# Side-chain changes in a minibinder against an SCP2 domain-containing protein

Target, an SCP2 domain-containing protein from Micromonosporaceae: MATVDECRQALRDLAARLDGNADTVREHVGLDRTLACRITDLDAAFHGRLTDGQLTDLADGDDPKAKISLSTTSEDLLALVRGELDITRAVTSRRISIKANPFDLLKLRKLLGTS

Starting minibinder, 88 residues: SNIDYVELIWDALAGPYKEFEAKAKGKKPSKETDRLIRILLRKVRRIARRLFRSMKDDFGATDKQVEEATAFWVEVVRLKGEDYVAAQ

Backbone model:
Amino acid sequence: MATVDECRQALRDLAARLDGNADTVREHVGLDRTLACRITDLDAAFHGRLTDGQLTDLADGDDPKAKISLSTTSEDLLALVRGELDITRAVTSRRISIKANPFDLLKLRKLLGTS
Amino acid sequence: SNIDYVELIWDALAGPYKEFEAKAKGKKPSKETDRLIRILLRKVRRIARRLFRSMKDDFGATDKQVEEATAFWVEVVRLKGEDYVAAQ
Repeated sequence: MATVDECRQALRDLAARLDGNADTVREHVGLDRTLACRITDLDAAFHGRLTDGQLTDLADGDDPKAKISLSTTSEDLLALVRGELDITRAVTSRRISIKANPFDLLKLRKLLGTS
Repeated sequence: SNIDYVELIWDALAGPYKEFEAKAKGKKPSKETDRLIRILLRKVRRIARRLFRSMKDDFGATDKQVEEATAFWVEVVRLKGEDYVAAQ
């Protein structure tokens, strides 16, 4: 079980990684979507916005109107962000719940695969 | 609104997947189970492509995105089928 602070830092690390790869991410991930992530074992949530290949406006708390919402455990979130858990595997095993446009899921996979 | 499209897609693929499990039940990994997986994936590819094509205009998707979505779900079902056989 990870902490809320570790989850927040993992998401900040993802945002920094996307910023460092912005040209590649913009070419492959052309979304402008609000995002929410609920961490089920911590009863915690984060929200932000995916735009121009970047994760911005990252903050604590839920966004019930988010266009993309993810629910996962704290450890699985860290594994997803670090590339240790493949999103195809996570969907296959029902380890994550994603509510999104069916074509956005592919863009999330590309985003999480960006190093 | 946020529809659970992952569950909707699984529901569309449930028929071929249940047929596969029935035929693979109790069989250890072999050339026969590889053939059963290939048959399953051929059916899944057809169903998934038709489904994503039917959604294409509603979501402003391209033909390339339809093919990418199809390929993703073929891989999801491949992993699920391989895991099932490995657990037998």

The site centred on two helical stretches of the target. One presented hydrophobic P102, F103, L105 and L106, followed by R109 and K110. The other presented T88, R89, V91 and T92, with R94 in the adjoining loop. Binder helices 2 and 3 gathered around target F103, and helix 3 continued across T88 and T92. The binder's N-terminus and helix 1 met target residues K99 to P102 and R94.

Every structure here, like every gain, loss or tie, is a computational estimate rather than a measurement. Each variant was made from the best design up to that point, called the parent.

## A61→L/Q65→M

Binder A61, in a loop, rested against target F103, while Q65 on helix 3 only grazed F103, L106 and K107. The variant ranked lower than the parent. L61 still met F103 and M65 remained peripheral, but binder M55 and F59 lost target P102, and V66 lost F103. Added bulk may have disturbed this cluster, though neither change was tested alone.

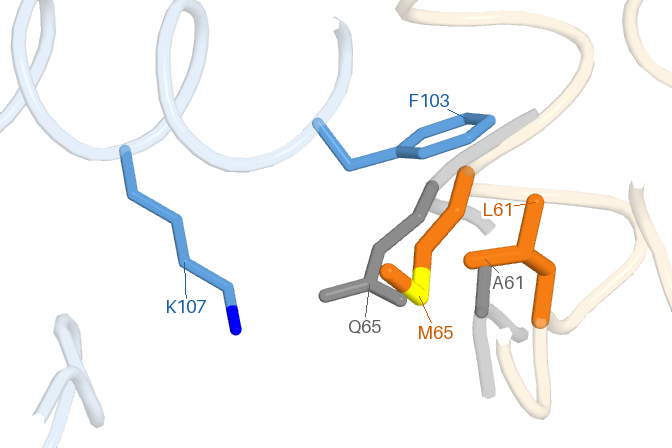
Q65→M and A61→L beside target F103 and K107, with old side chains in gray, new ones in orange and target residues in blue. Here and below, any dashes link polar atoms that lie close in one sampled model; the description keeps to bonds found in a majority of the models.

## N2→E

Binder N2 hydrogen-bonded to the backbone of target A66 and lay against K99. The prediction was essentially unchanged, and the parent stayed. E2 had no lasting contact with the target, suggesting that the asparagine's contacts contributed little.

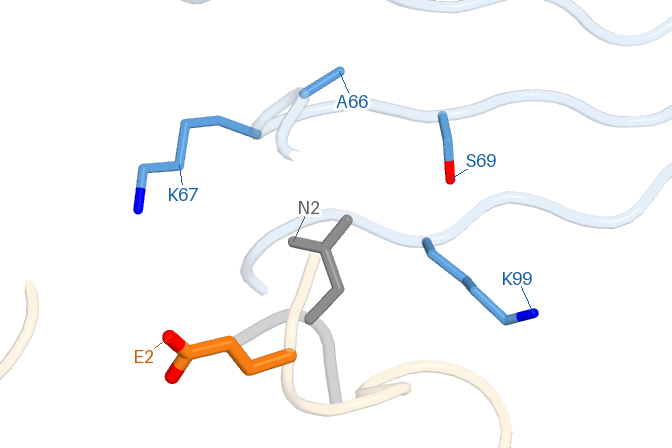
N2→E near target A66, K67, S69 and K99.

## D4→H/F52→G

In the binder, loop residue D4 touched target K99, and F52 on helix 2 touched target F103. This pair came out far behind in the prediction. The binder could not be placed reliably, so no new contacts could be read. Glycine removes the aromatic ring and tends to destabilize helices, making F52→G the likelier cause, but D4→H may have contributed.

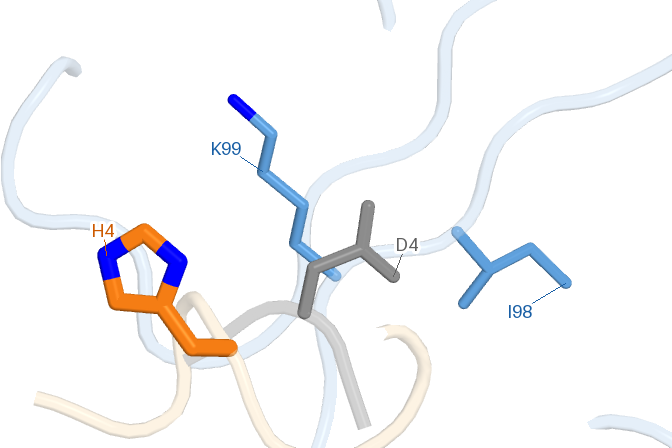
D4→H with target I98 and K99.

## A61→I/F72→M

Binder A61 bordered target F103, and F72 on helix 3 reached T88, L105, L106 and R109. The modelled interaction got weaker. I61 kept F103, while M72 held only the two leucines. Binder N2 gained a hydrogen bond to target S69 and V76 reached T88, but E7 lost its salt bridge to target R94, F59 lost P102 and V66 lost F103. Those last two losses also accompanied leucine at 61, hinting at crowding there, in addition to any cost of removing the ring.

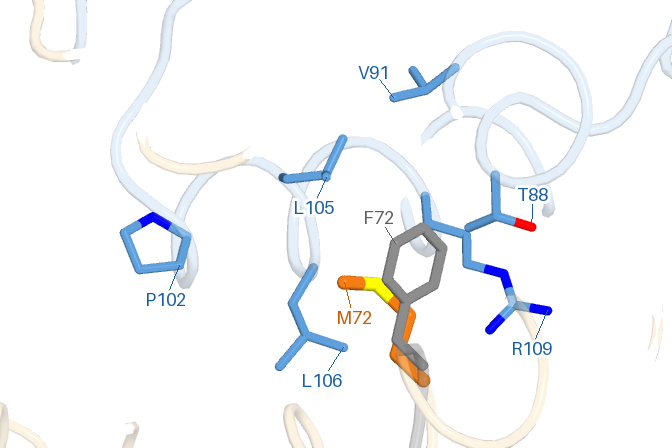
F72→M among target T88, V91, P102, L105, L106 and R109.

## F72→E

This change alone replaced the binder ring lying against target T88, L105, L106 and R109. The calculation disfavored it. E72 hydrogen-bonded to T88 and touched L106 and R109, but no longer L105. Binder V6 and W73 gained contacts, while M55, E75 and V76 lost some. A carboxylate probably covers this leucine-rich surface poorly, even with an arginine nearby.

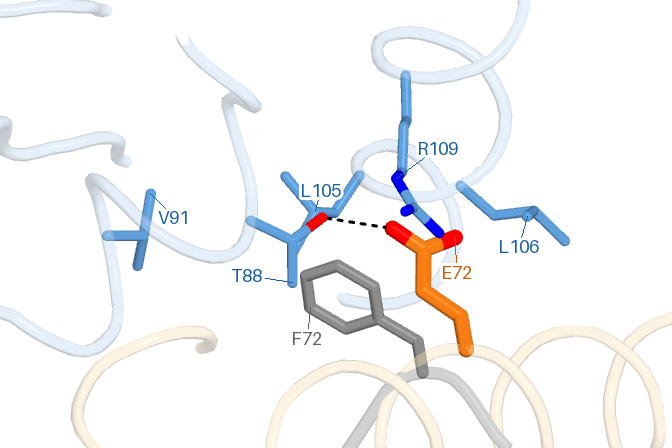
F72→E among target T88, V91, L105, L106 and R109.

## S30→K

Binder S30 sat in a loop with no persistent target contact. The variant ranked level with the parent and was not kept. Lysine did not engage the target either, as expected away from the interface.

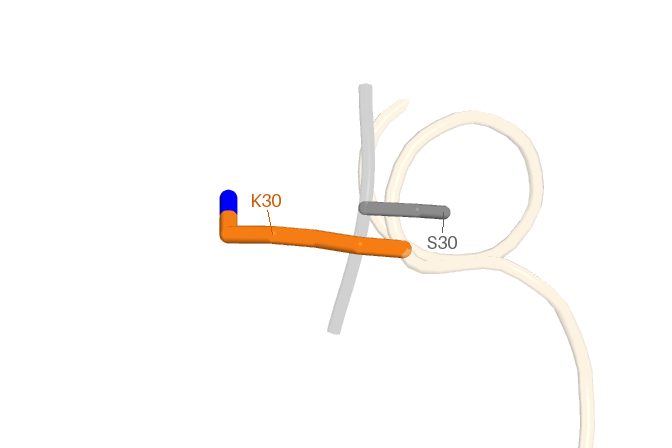
S30→K, with no target residue near enough to draw.

## A69→R

The methyl group of binder A69, on helix 3, lay against target F103. With arginine there, the design ranked far lower. No dependable binding arrangement emerged. A long, charged side chain probably could not fit where the helix closely approached the hydrophobic patch.

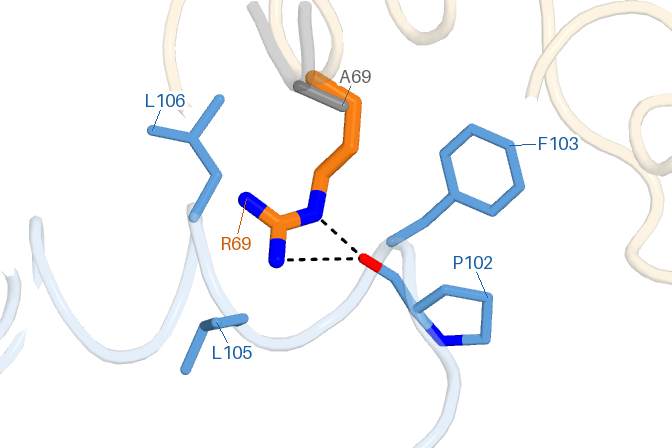
A69→R facing target P102, F103, L105 and L106.

## Y5→M/M55→W

Binder Y5 on helix 1 lay along target A100, N101 and P102, and M55 on helix 2 touched P102 and F103. The calculation had no clear preference, so the parent remained. M5 touched P102 and formed a backbone-to-backbone hydrogen bond with target I98, which binder V6 also reached. W55 kept both of methionine's partners. The new contacts may have offset those lost with the tyrosine.

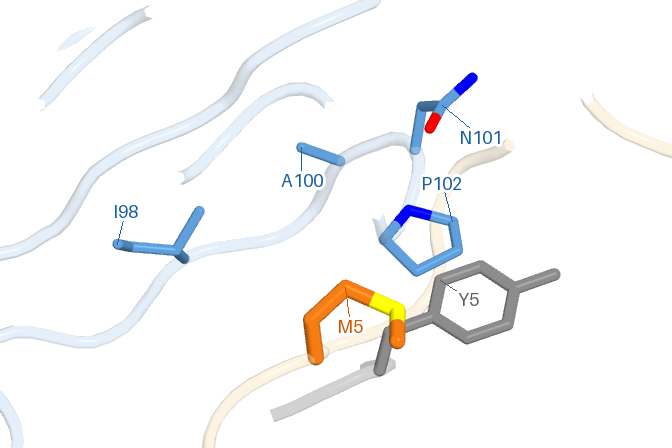
Y5→M beside target I98, A100, N101 and P102.

## E68→D

On helix 3, binder E68 formed a salt bridge with target K110. Shortening it left the modelled interaction about as strong, and the change was not retained. D68 lost the bridge and leaned on target L106 instead. Either the ion pair was worth little or the new contact compensated.

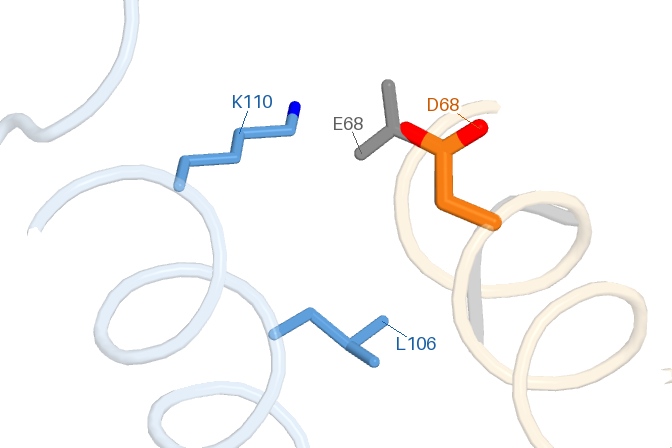
E68→D near target L106 and K110.

## E75→D

Binder E75, further along helix 3, rested on target T88. The result was a near tie in the prediction, leaving the parent in place. D75 only brushed T88, and the bridge from binder E68 to target K110 disappeared. Neither contact appeared essential.

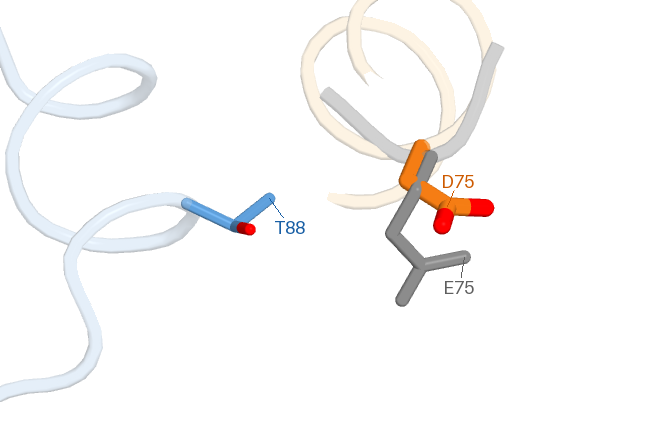
E75→D next to target T88.

## Y5→T

The ring of binder Y5 covered target A100, N101 and P102. Threonine ranked about the same and was not carried forward. T5 kept P102, hydrogen-bonded to the backbone of A100 and made a backbone-to-backbone bond with I98, while binder V6 gained target V91. As with methionine, hydrogen bonding seemed able to stand in for ring packing.

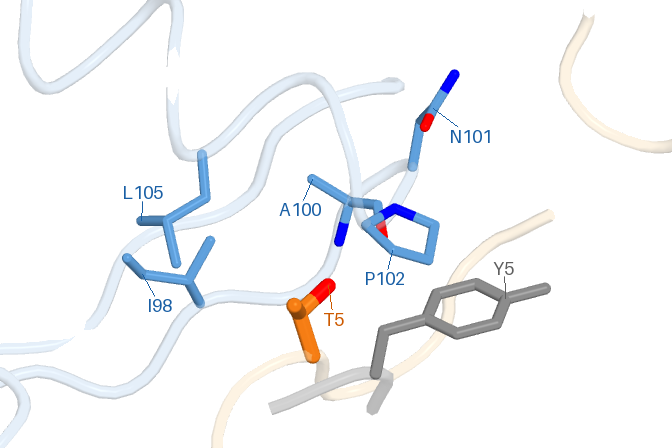
Y5→T with target I98, A100, N101, P102 and L105.

## W10→F/M55→F

Binder W10 on helix 1 leaned on target R94, and M55 met P102 and F103. The variant came out ahead in the prediction and became the parent. F10 retained R94 and added V91, while F55 had the same partners as methionine. The smaller ring at 10 may have settled better beside the valine, although this pair alone could not assign the credit.

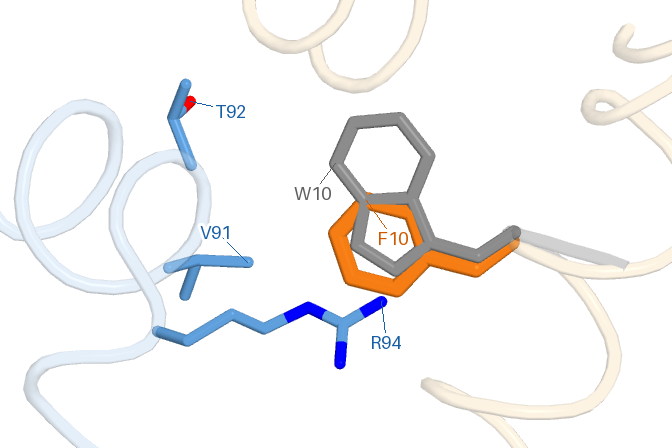
W10→F beside target V91, T92 and R94.

## F59→L

Binder F59 on helix 2 contacted target N101, P102 and F103. The modelled interaction got stronger, and leucine was carried forward with F10 and F55. L59 kept N101 and F103 but gave up P102, and binder Y5 regained its contact with target A100. A compact hydrophobic side chain perhaps fitted this crowded corner better, despite reaching fewer residues.

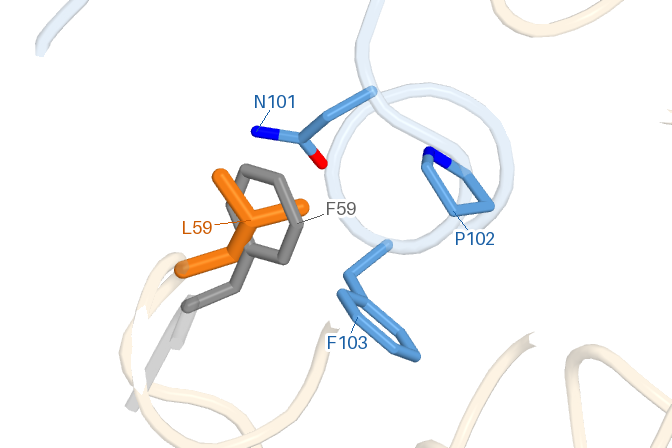
F59→L against target N101, P102 and F103.

## L59→K

In the new parent, binder L59 touched target N101 and F103. Lysine was disfavored by the calculation, so leucine stayed. K59 held only F103. Losing N101 and bringing a charge up to a hydrophobic patch could both have mattered.

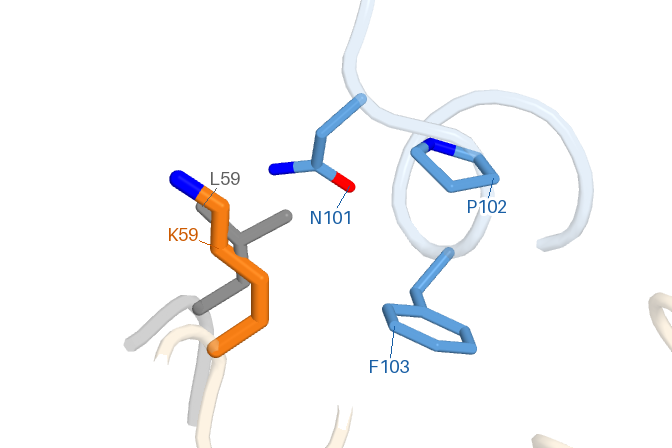
L59→K against target N101, P102 and F103.

## E68→M/A69→V

Binder E68 paired with target K110, and its neighbour A69 sat against F103. Together the changes came out behind in the prediction. M68 traded the salt bridge for contact with L106, and V69 touched P102, F103 and L106. Binder L59 gained target P102, but F55 lost it and Y5 lost A100. Since the bridge had seemed dispensable earlier, valine was the likelier cause: it is bulkier than alanine and less suited to a helix. It was not tested separately.

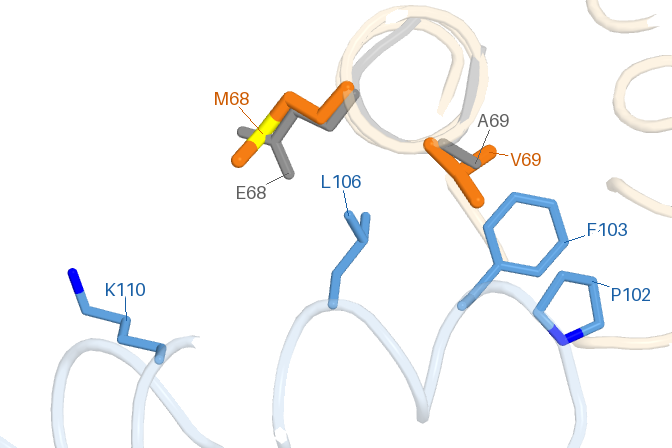
A69→V and E68→M near target P102, F103, L106 and K110.

## E7→D/A24→V

On binder helix 1, E7 made a salt bridge with target R94, while A24 had no stable target contact. The variant ranked lower. D7 preserved the bridge and V24 stayed off the interface, so the contacts did not explain the result. Both new residues favor helices less than the old ones, which may have contributed.

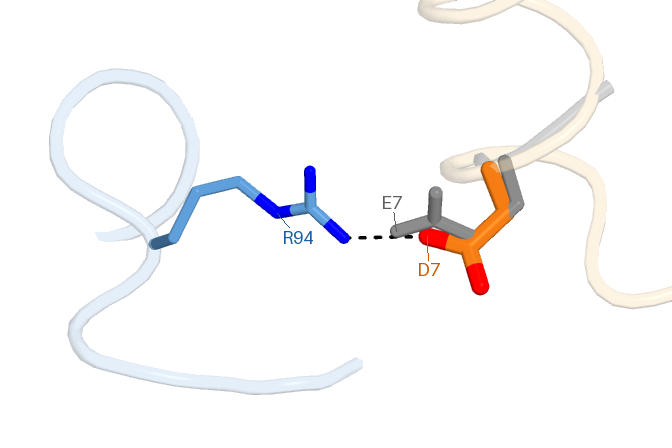
E7→D with target R94.

## F55→M

Binder F55 lay against target P102 and F103, and this change restored the starting methionine. The calculation favored it, and it became the parent. M55 touched only P102, so added contact was not the explanation. A flexible chain may have fitted better beside binder L59, whereas both aromatic replacements had been introduced beside F59. The result also suggested that W10→F drove the earlier paired gain.

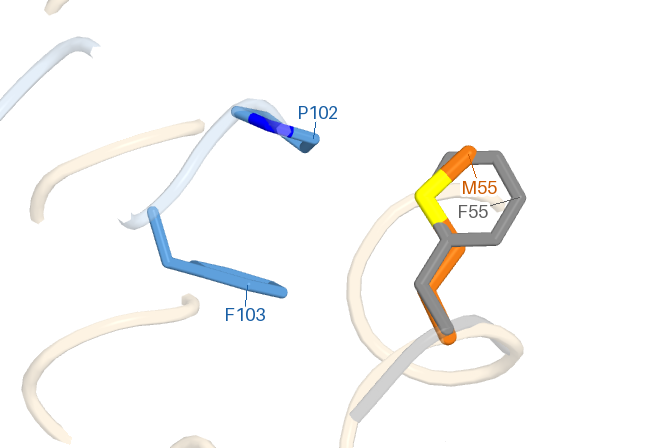
F55→M beside target P102 and F103.

## W10→F/F59→L and the interface as a whole

Best design overall: SNIDYVELIFDALAGPYKEFEAKAKGKKPSKETDRLIRILLRKVRRIARRLFRSMKDDLGATDKQVEEATAFWVEVVRLKGEDYVAAQ

It differed from the start only by W10→F/F59→L, ranked far higher, and had a confidently predicted interface.

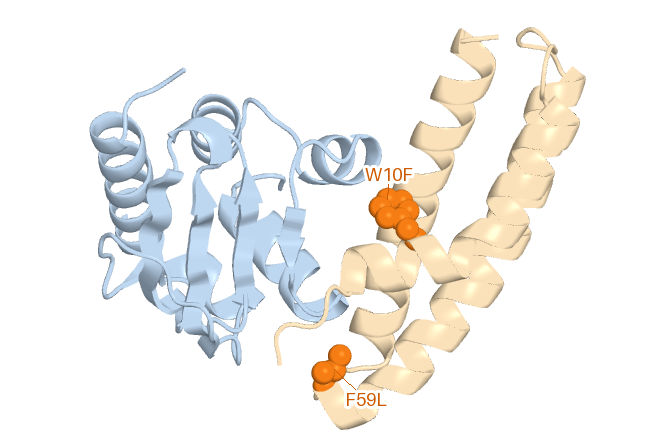
The whole final complex, with the target in pale blue, the binder in pale orange and the side chains from W10→F/F59→L as orange spheres.

The predictions favored a closely fitted hydrophobic cluster around target P102 and F103, built from binder F52, M55, L59, A61, V66 and A69. Leucine was preferred to phenylalanine or lysine at 59 and, alongside it, methionine to phenylalanine at 55. Alanine appeared to suit 61 and 69, since every variant enlarging either ranked lower, although only A69→R was tested alone. Two more phenylalanines completed the favored arrangement: binder F72 over target L105 and L106, and F10 against target V91 and R94.

The rim was more tolerant, with the changes at binder 2, 5 and 75, and aspartate at 68, making little predicted difference. The best design kept acidic E7, E68 and D83 opposite target R94, K110 and R89, though D83 was never varied. The calculations argued against charge at binder 59, 69 or 72 and, less directly, against glycine at 52 or extra bulk at the alanines next to target F103.